Designing a minibinder against signal peptidase I

The target was signal peptidase I from Eubacteriales.

Target sequence: MTYEEYFKRHTELIYRNVGVSMLPMLKQGRDLFILKKKTDQRCKKYDVVLYYRKPGQYVLHRIVEVHEKEYVILGDNCEHKEYGIKEEDILAVMDSFVRKGKIISVSNWKYKLYAYLWYGIYPFRKQIFRWKRMAGRVRRVAKKAKK

Starting binder sequence: GLLPDILALVMYGVDQAQRRDLDSYEASMVVGNITLDAFVLALEPDDEDDPYDRFTVLVRIRTVDASGEITTRYKVYQVTEPKLQ

Co-folded model of the target and the binder:
Amino acid sequence: MTYEEYFKRHTELIYRNVGVSMLPMLKQGRDLFILKKKTDQRCKKYDVVLYYRKPGQYVLHRIVEVHEKEYVILGDNCEHKEYGIKEEDILAVMDSFVRKGKIISVSNWKYKLYAYLWYGIYPFRKQIFRWKRMAGRVRRVAKKAKK
Amino acid sequence: GLLPDILALVMYGVDQAQRRDLDSYEASMVVGNITLDAFVLALEPDDEDDPYDRFTVLVRIRTVDASGEITTRYKVYQVTEPKLQ
């Protein structure tokens, strides 16, 4: 059953986090998401959305820009923004999540502050990703030279 | 009130997840006009030698009123159980 078929009959999905793309907010093996079916209302900046990524993928990431005909999306632990996401690609929007045994609504002011600040340092995080790649290449070269 | 039913459902779900060694398990029950759903998540251990299994349980409480309107509430429980032998 696809998520499109699921949301024809249901308005809510309890989604289990897998992977690392939404760190540090959510940790694998600890957190649950409460997702609500997308309505006709436009999504807002910082909404976390379940969307269809062509071809054949479903992804849970954060909206970081809202434009008239598209959304720009970025995972909290991802380097690159994704452009061109259309209204019809979005299936559900996160309403609440369970983190460290507590349920937190997206309307919570501490959560909103996290979302704002975490994206606010995105230029730094992007540079850190670059440094990590360079360090990994230097480590591999040094390992080869030693052999 | 409703708390004994909630706790019974929580412990049933945890027992099922633990006995079956599942990462997650879902259980439900109906009490009058109220539907209880338990979503059990087995937590990753911090320490390989931990003698306990730990779980987070999200309980969804759906109440149907006389007009047919549904209200939804959530509660979260953390459960710790000794590992099964």

Every structure and outcome here came from computed models, and none was measured.

The first mutant changed the binder's Glu44 to Gln and Val76 to Leu, and predicted binding was weaker. In the starting design, our initial template, Glu44 lay in a loop against target Gly29, while Val76, on strand 4, touched target Val98, Gly101 and Ile103. The mutant could not be placed reliably on the target, and neither replacement could be singled out.

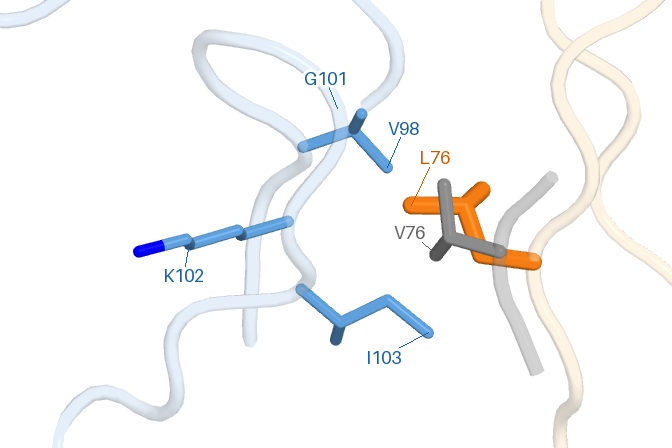
Binder Val76 to Leu is shown near target Val98, Gly101 and Ile103, with the old side chain gray, the new one orange and target residues blue. Dashes in these pictures mark polar contacts in a single prediction; the discussion ignores those that don't recur across predictions.

Changing Arg60 to Pro, on binder strand 3, also weakened predicted binding. The arginine had formed a salt bridge with target Glu12. Proline lacks both the charge and the backbone NH that helps strands pair, so either loss may have mattered, though the mutant's position was too uncertain to tell.

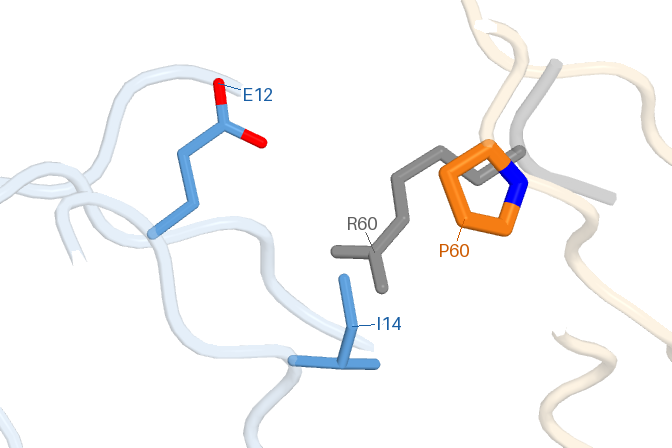
Binder Arg60 to Pro is shown with target Glu12 and Ile14.

Next came Leu41 to Tyr on binder strand 2, with weaker predicted binding. Leucine had nestled against target Arg16, Arg30, Asp31 and Leu32. Tyrosine reached target Ile14 but left Arg30 and Asp31, and a new hydrogen bond from the binder's Ala42 backbone to target Arg16 apparently did not compensate. The smaller leucine probably fitted better beside that target loop.

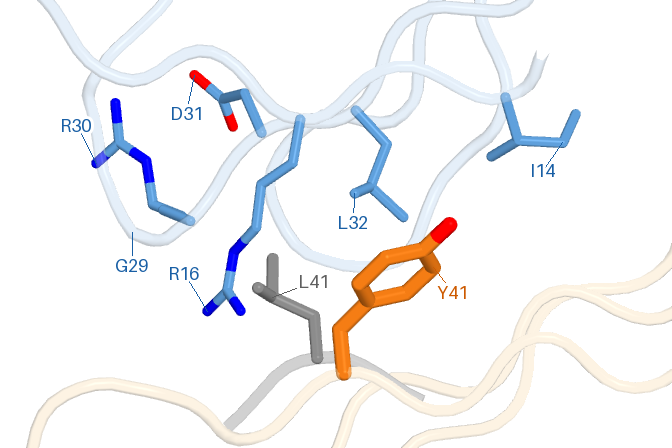
Binder Leu41 to Tyr appears among target Ile14, Arg16, Arg30, Asp31 and Leu32.

With Asp23 to Pro and Tyr77 to Phe, predicted binding became much stronger, and this mutant became the template. In a binder loop, Asp23 had only grazed target Arg16, whereas proline rested against it. Binder position 77, on strand 4, had no lasting target contact in either form. Proline may have stiffened the loop in a useful shape, but this comparison did not separate the replacements.

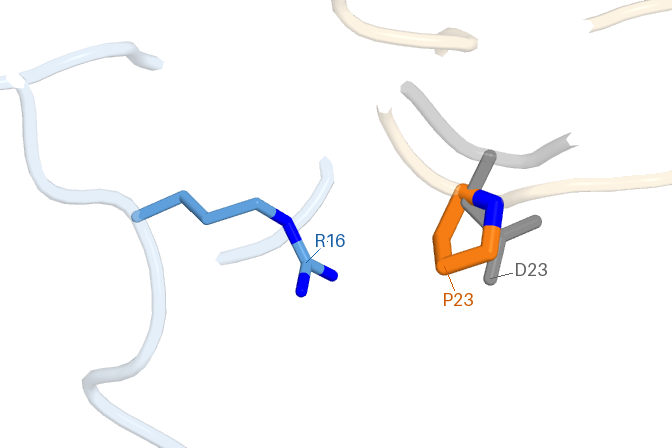
Binder Asp23 to Pro is shown beside target Arg16.

Replacing Glu44 with Tyr and Leu58 with Met made predicted binding much weaker. In the template, Glu44 shared a backbone hydrogen bond with target Gly29, and Leu58, on strand 3, sat against target Ile14, Ile34, Val98 and Ile103. Flexible methionine might suit that hydrophobic patch less well than branched leucine, but there was no dependable model of the mutant complex to show it.

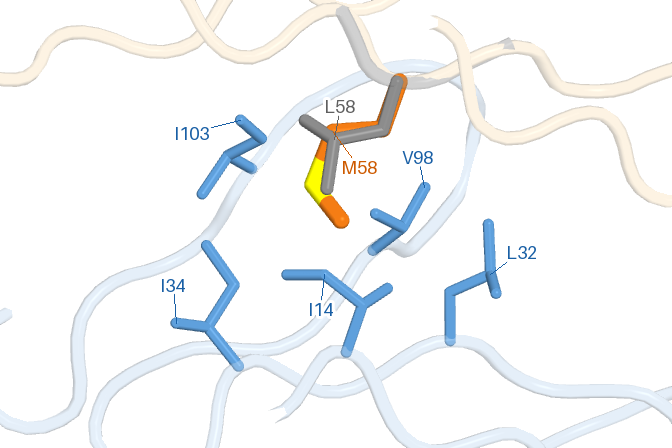
Binder Leu58 to Met appears with target Ile14, Ile34, Val98 and Ile103.

The combination of Leu43 to Gln and Val76 to Trp gave much weaker predicted binding too. The binder's loop residue Leu43 had leaned on target Arg30, and Val76 on target Val98, Gly101 and Ile103. No convincing arrangement emerged for the mutant. Tryptophan may have been too bulky, although the loss of leucine could also have contributed.

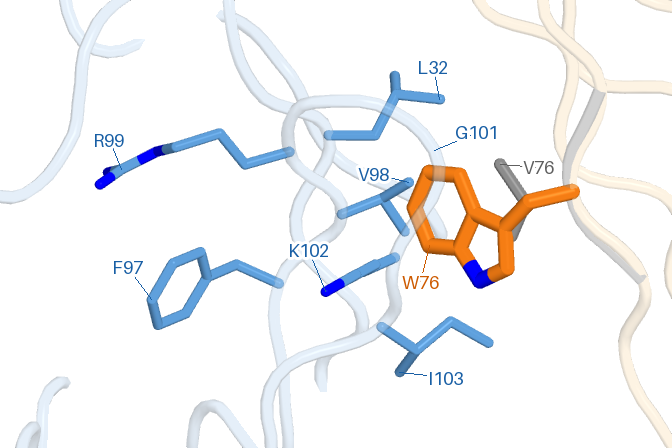
Binder Val76 to Trp is overlaid on the template's pose near target Val98, Gly101 and Ile103.

Val76 to Ala left predicted binding essentially unchanged, so the template kept valine. Alanine lost touch with target Val98 but met Gly101, Lys102 and Ile103. Meanwhile the binder's Thr56 picked up target Val98 and hydrogen-bonded to the backbone of Gly101, which plausibly made up for the smaller side chain.

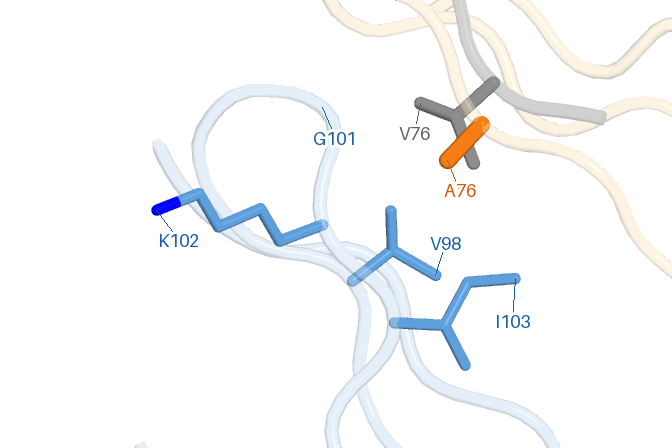
Binder Val76 to Ala is shown with target Val98, Gly101, Lys102 and Ile103.

On binder strand 1, Ser24 to Tyr strengthened predicted binding and was carried forward. Serine had hardly reached target Arg16. Tyrosine lay against target Tyr15, Arg16 and Leu32 and made a hydrogen bond to the backbone of Ile14. A broad ring with a polar tip seemed well suited to a surface offering both side chains to cover and a backbone to bond with.

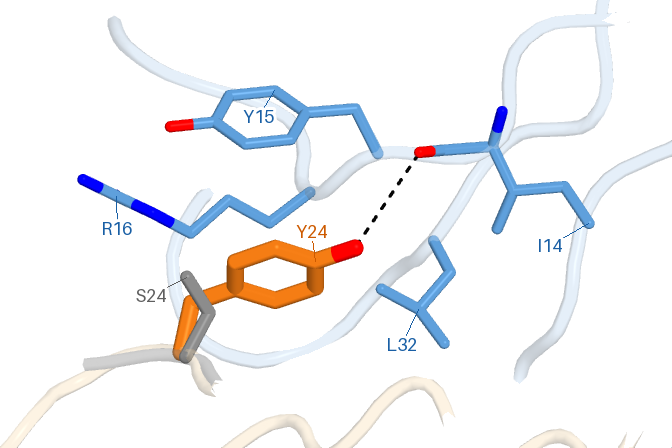
Binder Ser24 to Tyr appears beside target Ile14, Tyr15, Arg16 and Leu32.

When Pro23 went back to Asp and Tyr24 back to Ser, predicted binding was much weaker. Aspartate formed salt bridges with target Arg16 and Arg30, but serine kept none of the tyrosine's contacts. The binder's Leu43 also left target Arg30, its Glu44 lost the hydrogen bond to target Gly29, and its Leu58 left target Val98. The new charge pairs seemed a poor exchange for that wider fit.

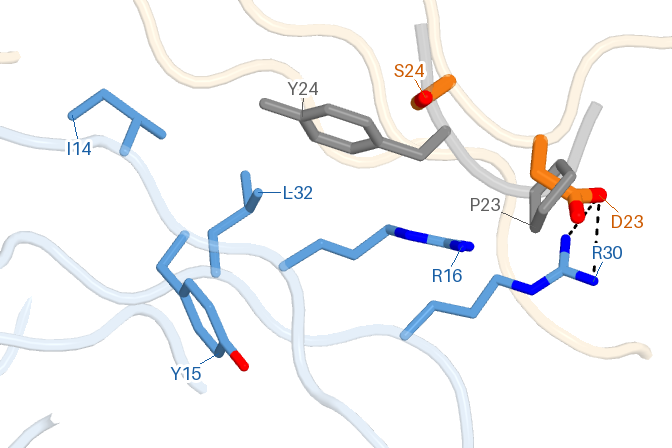
Binder Pro23 to Asp and Tyr24 to Ser are shown with target Ile14, Tyr15, Arg16 and Arg30.

Arg60 to Leu with Arg62 to Lys, both on binder strand 3, greatly weakened predicted binding. Each arginine had made a salt bridge with target Glu12. Leucine retained only the contact with target Ile14, and lysine scarcely reached Glu12. The binder's Pro23 and Tyr24 lost contacts as well, suggesting that the charge pairing had helped seat the whole binder.

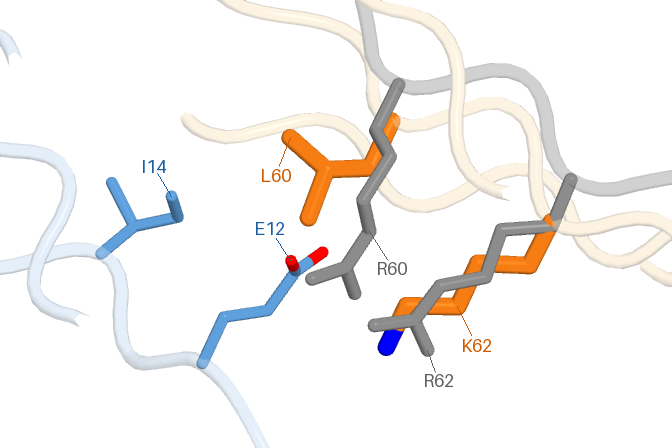
Binder Arg60 to Leu and Arg62 to Lys appear near target Glu12 and Ile14.

Ala66 to Ser made no appreciable difference to predicted binding and was not retained. Neither side chain at this binder loop position engaged the target consistently, so the added hydroxyl presumably had little to act on.

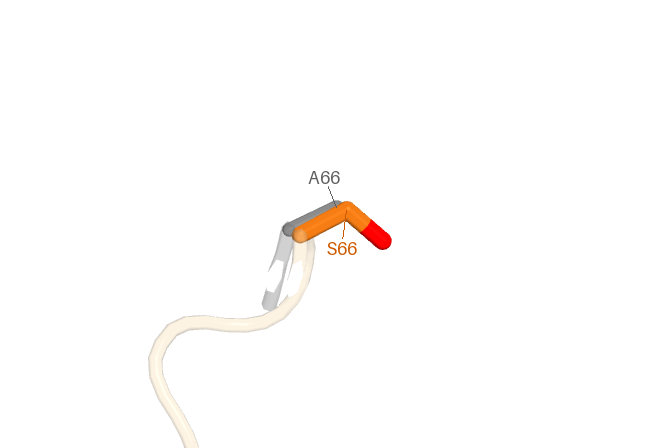
Binder Ala66 to Ser is shown, with no target residue near enough to draw.

After Leu58 to Tyr and Val76 to Thr, predicted binding was much weaker. Tyrosine touched the same hydrophobic target residues as leucine had, while threonine left target Val98 and gained a hydrogen bond to the backbone of Gly101. Elsewhere, the binder's Pro23 and Leu41 parted from target Arg16, and its Arg60 from target Ile14. The larger ring may have nudged the binder out of place, though its effect could not be separated from threonine's.

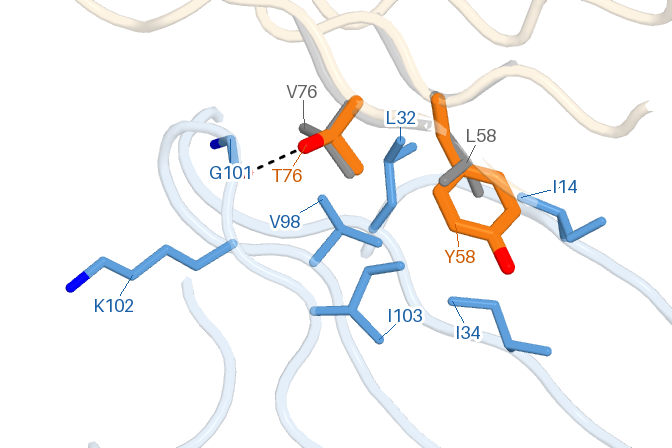
Binder Leu58 to Tyr and Val76 to Thr are shown with target Ile14, Ile34, Val98, Gly101 and Ile103.

A mutant pairing Ala17 to Val with Tyr52 to Asp had stronger predicted binding and took over as the template. These binder positions, on helix 1 and strand 3 respectively, made no persistent target contact before or after. The contacts therefore did not explain the gain, and neither replacement could be credited alone.

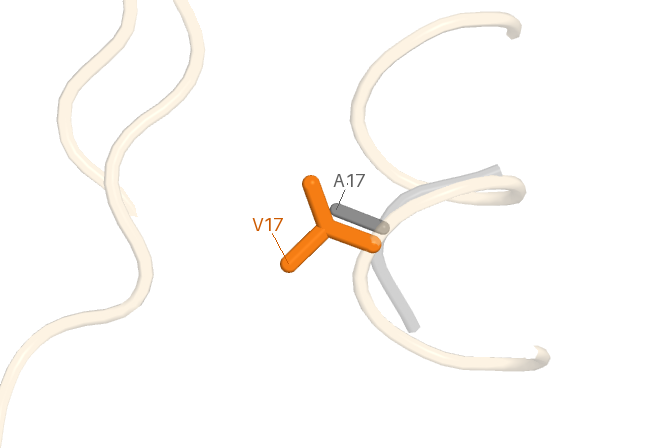
Binder Ala17 to Val is shown, with no target residue within drawing range.

Val76 to Asn weakened predicted binding. Valine had touched target Val98, Gly101 and Ile103, but asparagine kept only Gly101, and the binder's Gln78 lost its hydrogen bond to that glycine's backbone. Since alanine had been tolerated, the likely problem was a polar amide facing a hydrophobic surface.

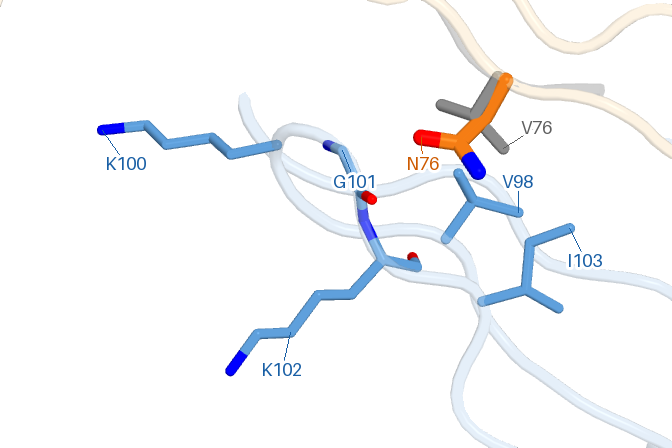
Binder Val76 to Asn appears near target Val98, Gly101 and Ile103.

For Leu43 to Tyr, predicted binding was again weaker. Tyrosine preserved the contact with target Arg30 and added packing and a hydrogen bond with target Lys100, while binder Arg62 gained a salt bridge to target Glu12. These additions did not account for the result, a reminder that extra contacts need not improve a design.

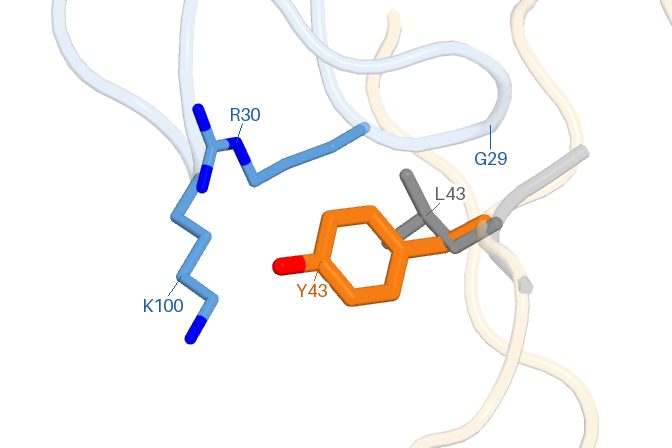
Binder Leu43 to Tyr appears with target Gly29, Arg30 and Lys100.

Leu43 to Phe together with Leu58 to Arg produced much weaker predicted binding. The binder's Leu43 had rested on target Arg30, and its Leu58 on target Ile14, Ile34, Val98 and Ile103. Pushing a charge into that hydrophobic patch was a plausible cause, but the mutant's placement was unreliable and phenylalanine may have shared the blame.

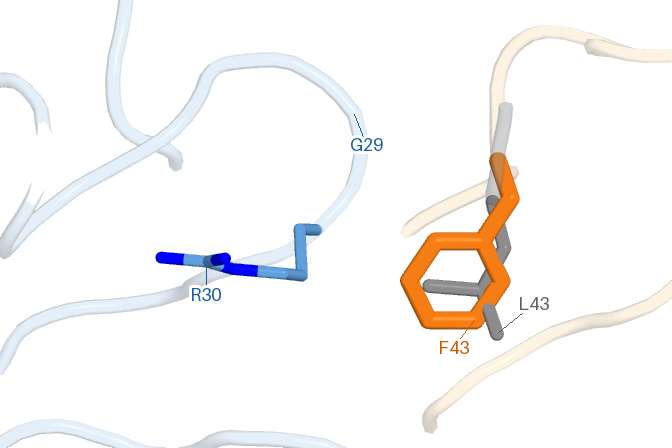
Binder Leu43 to Phe is overlaid on the template's pose beside target Gly29 and Arg30.

On binder strand 2, Phe39 to Trp and Leu41 to Phe sharply weakened predicted binding. Tryptophan still touched target Ile14, while the new Phe41 gained target Tyr15 and gave up Arg30 and Asp31, the same residues tyrosine had left earlier. The binder's Pro23 and Tyr24 both came away from target Arg16, and Tyr24 lost its hydrogen bond. The larger rings may have displaced these neighbours.

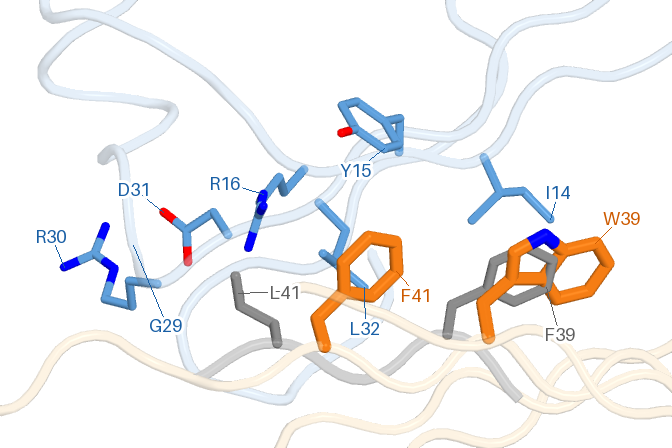
Binder Phe39 to Trp and Leu41 to Phe are shown among target Ile14, Tyr15, Arg16, Arg30 and Leu32.

Tyr24 to Ser, this time with Val64 to Arg, led to weaker predicted binding. Serine merely brushed target Arg16, without tyrosine's packing on target Tyr15 and Leu32 or its hydrogen bond to Ile14. Binder position 64, on strand 3, had no stable contact either way. Given the earlier gain from tyrosine alone, its removal was the likelier cause.

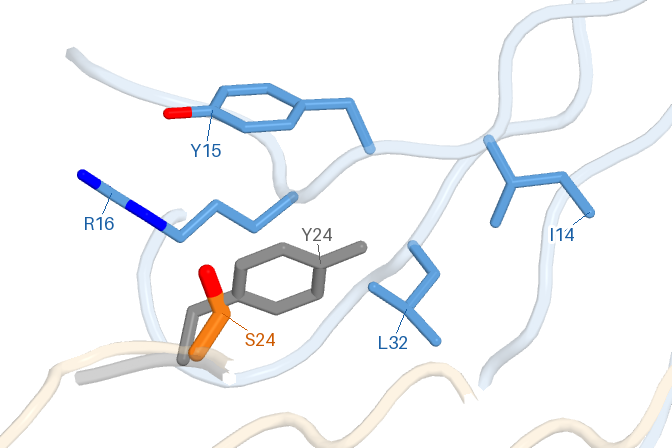
Binder Tyr24 to Ser appears near target Ile14, Tyr15, Arg16 and Leu32.

With Phe39 to Ile and Glu44 to Asp, predicted binding was much weaker. Isoleucine kept target Ile14 and added Leu32, while aspartate held the backbone hydrogen bond to target Gly29 but no longer packed against it. Binder Asp47 gained a salt bridge with target Lys27 and contact with Arg30, and binder Gln78 lost its hydrogen bond to target Gly101. These mixed changes did not clearly explain so large a loss.

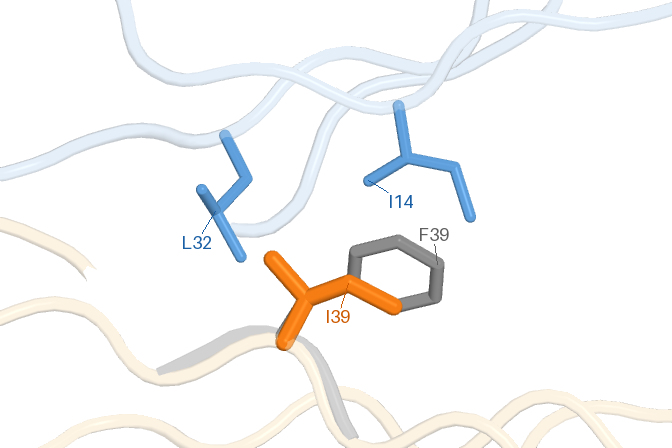
Binder Phe39 to Ile is shown with target Ile14 and Leu32.

The best design overall carried Ala17 to Val, Asp23 to Pro, Ser24 to Tyr, Tyr52 to Asp and Tyr77 to Phe. Its interface was modelled with confidence, and its predicted binding was much stronger than that of the starting design.

Final binder sequence: GLLPDILALVMYGVDQVQRRDLPYYEASMVVGNITLDAFVLALEPDDEDDPDDRFTVLVRIRTVDASGEITTRYKVFQVTEPKLQ

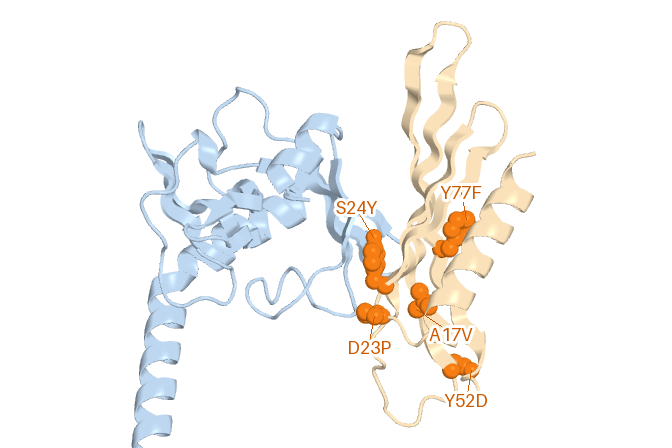
The whole final complex is shown with the target pale blue, the binder pale orange and side chains that differ from the start as orange spheres.

Against this target, the predictions favored a hydrophobic centre of modest bulk. On the binder, that meant Phe39 against target Ile14, Leu58 on the patch formed by target Ile14, Ile34, Val98 and Ile103, and a small nonpolar residue, valine or alanine, at position 76. Beside the target's Arg30 loop, they preferred leucine to aromatic rings at binder positions 41 and 43.

Around that centre, they favored binder Pro23 and Tyr24 against target Arg16, with the tyrosine bonded to the target backbone, and binder Arg60 and Tyr74 as polar partners for target Glu12. Binder Glu44 and Gln78 supplied hydrogen bonds to the backbones of target Gly29 and Gly101. The predictions argued against removing Arg60, shrinking Tyr24 or putting a polar amide at binder position 76, and, less certainly because those replacements came in pairs, against extra bulk at 76, bulk or charge at 58, and changes to Phe39 or Glu44.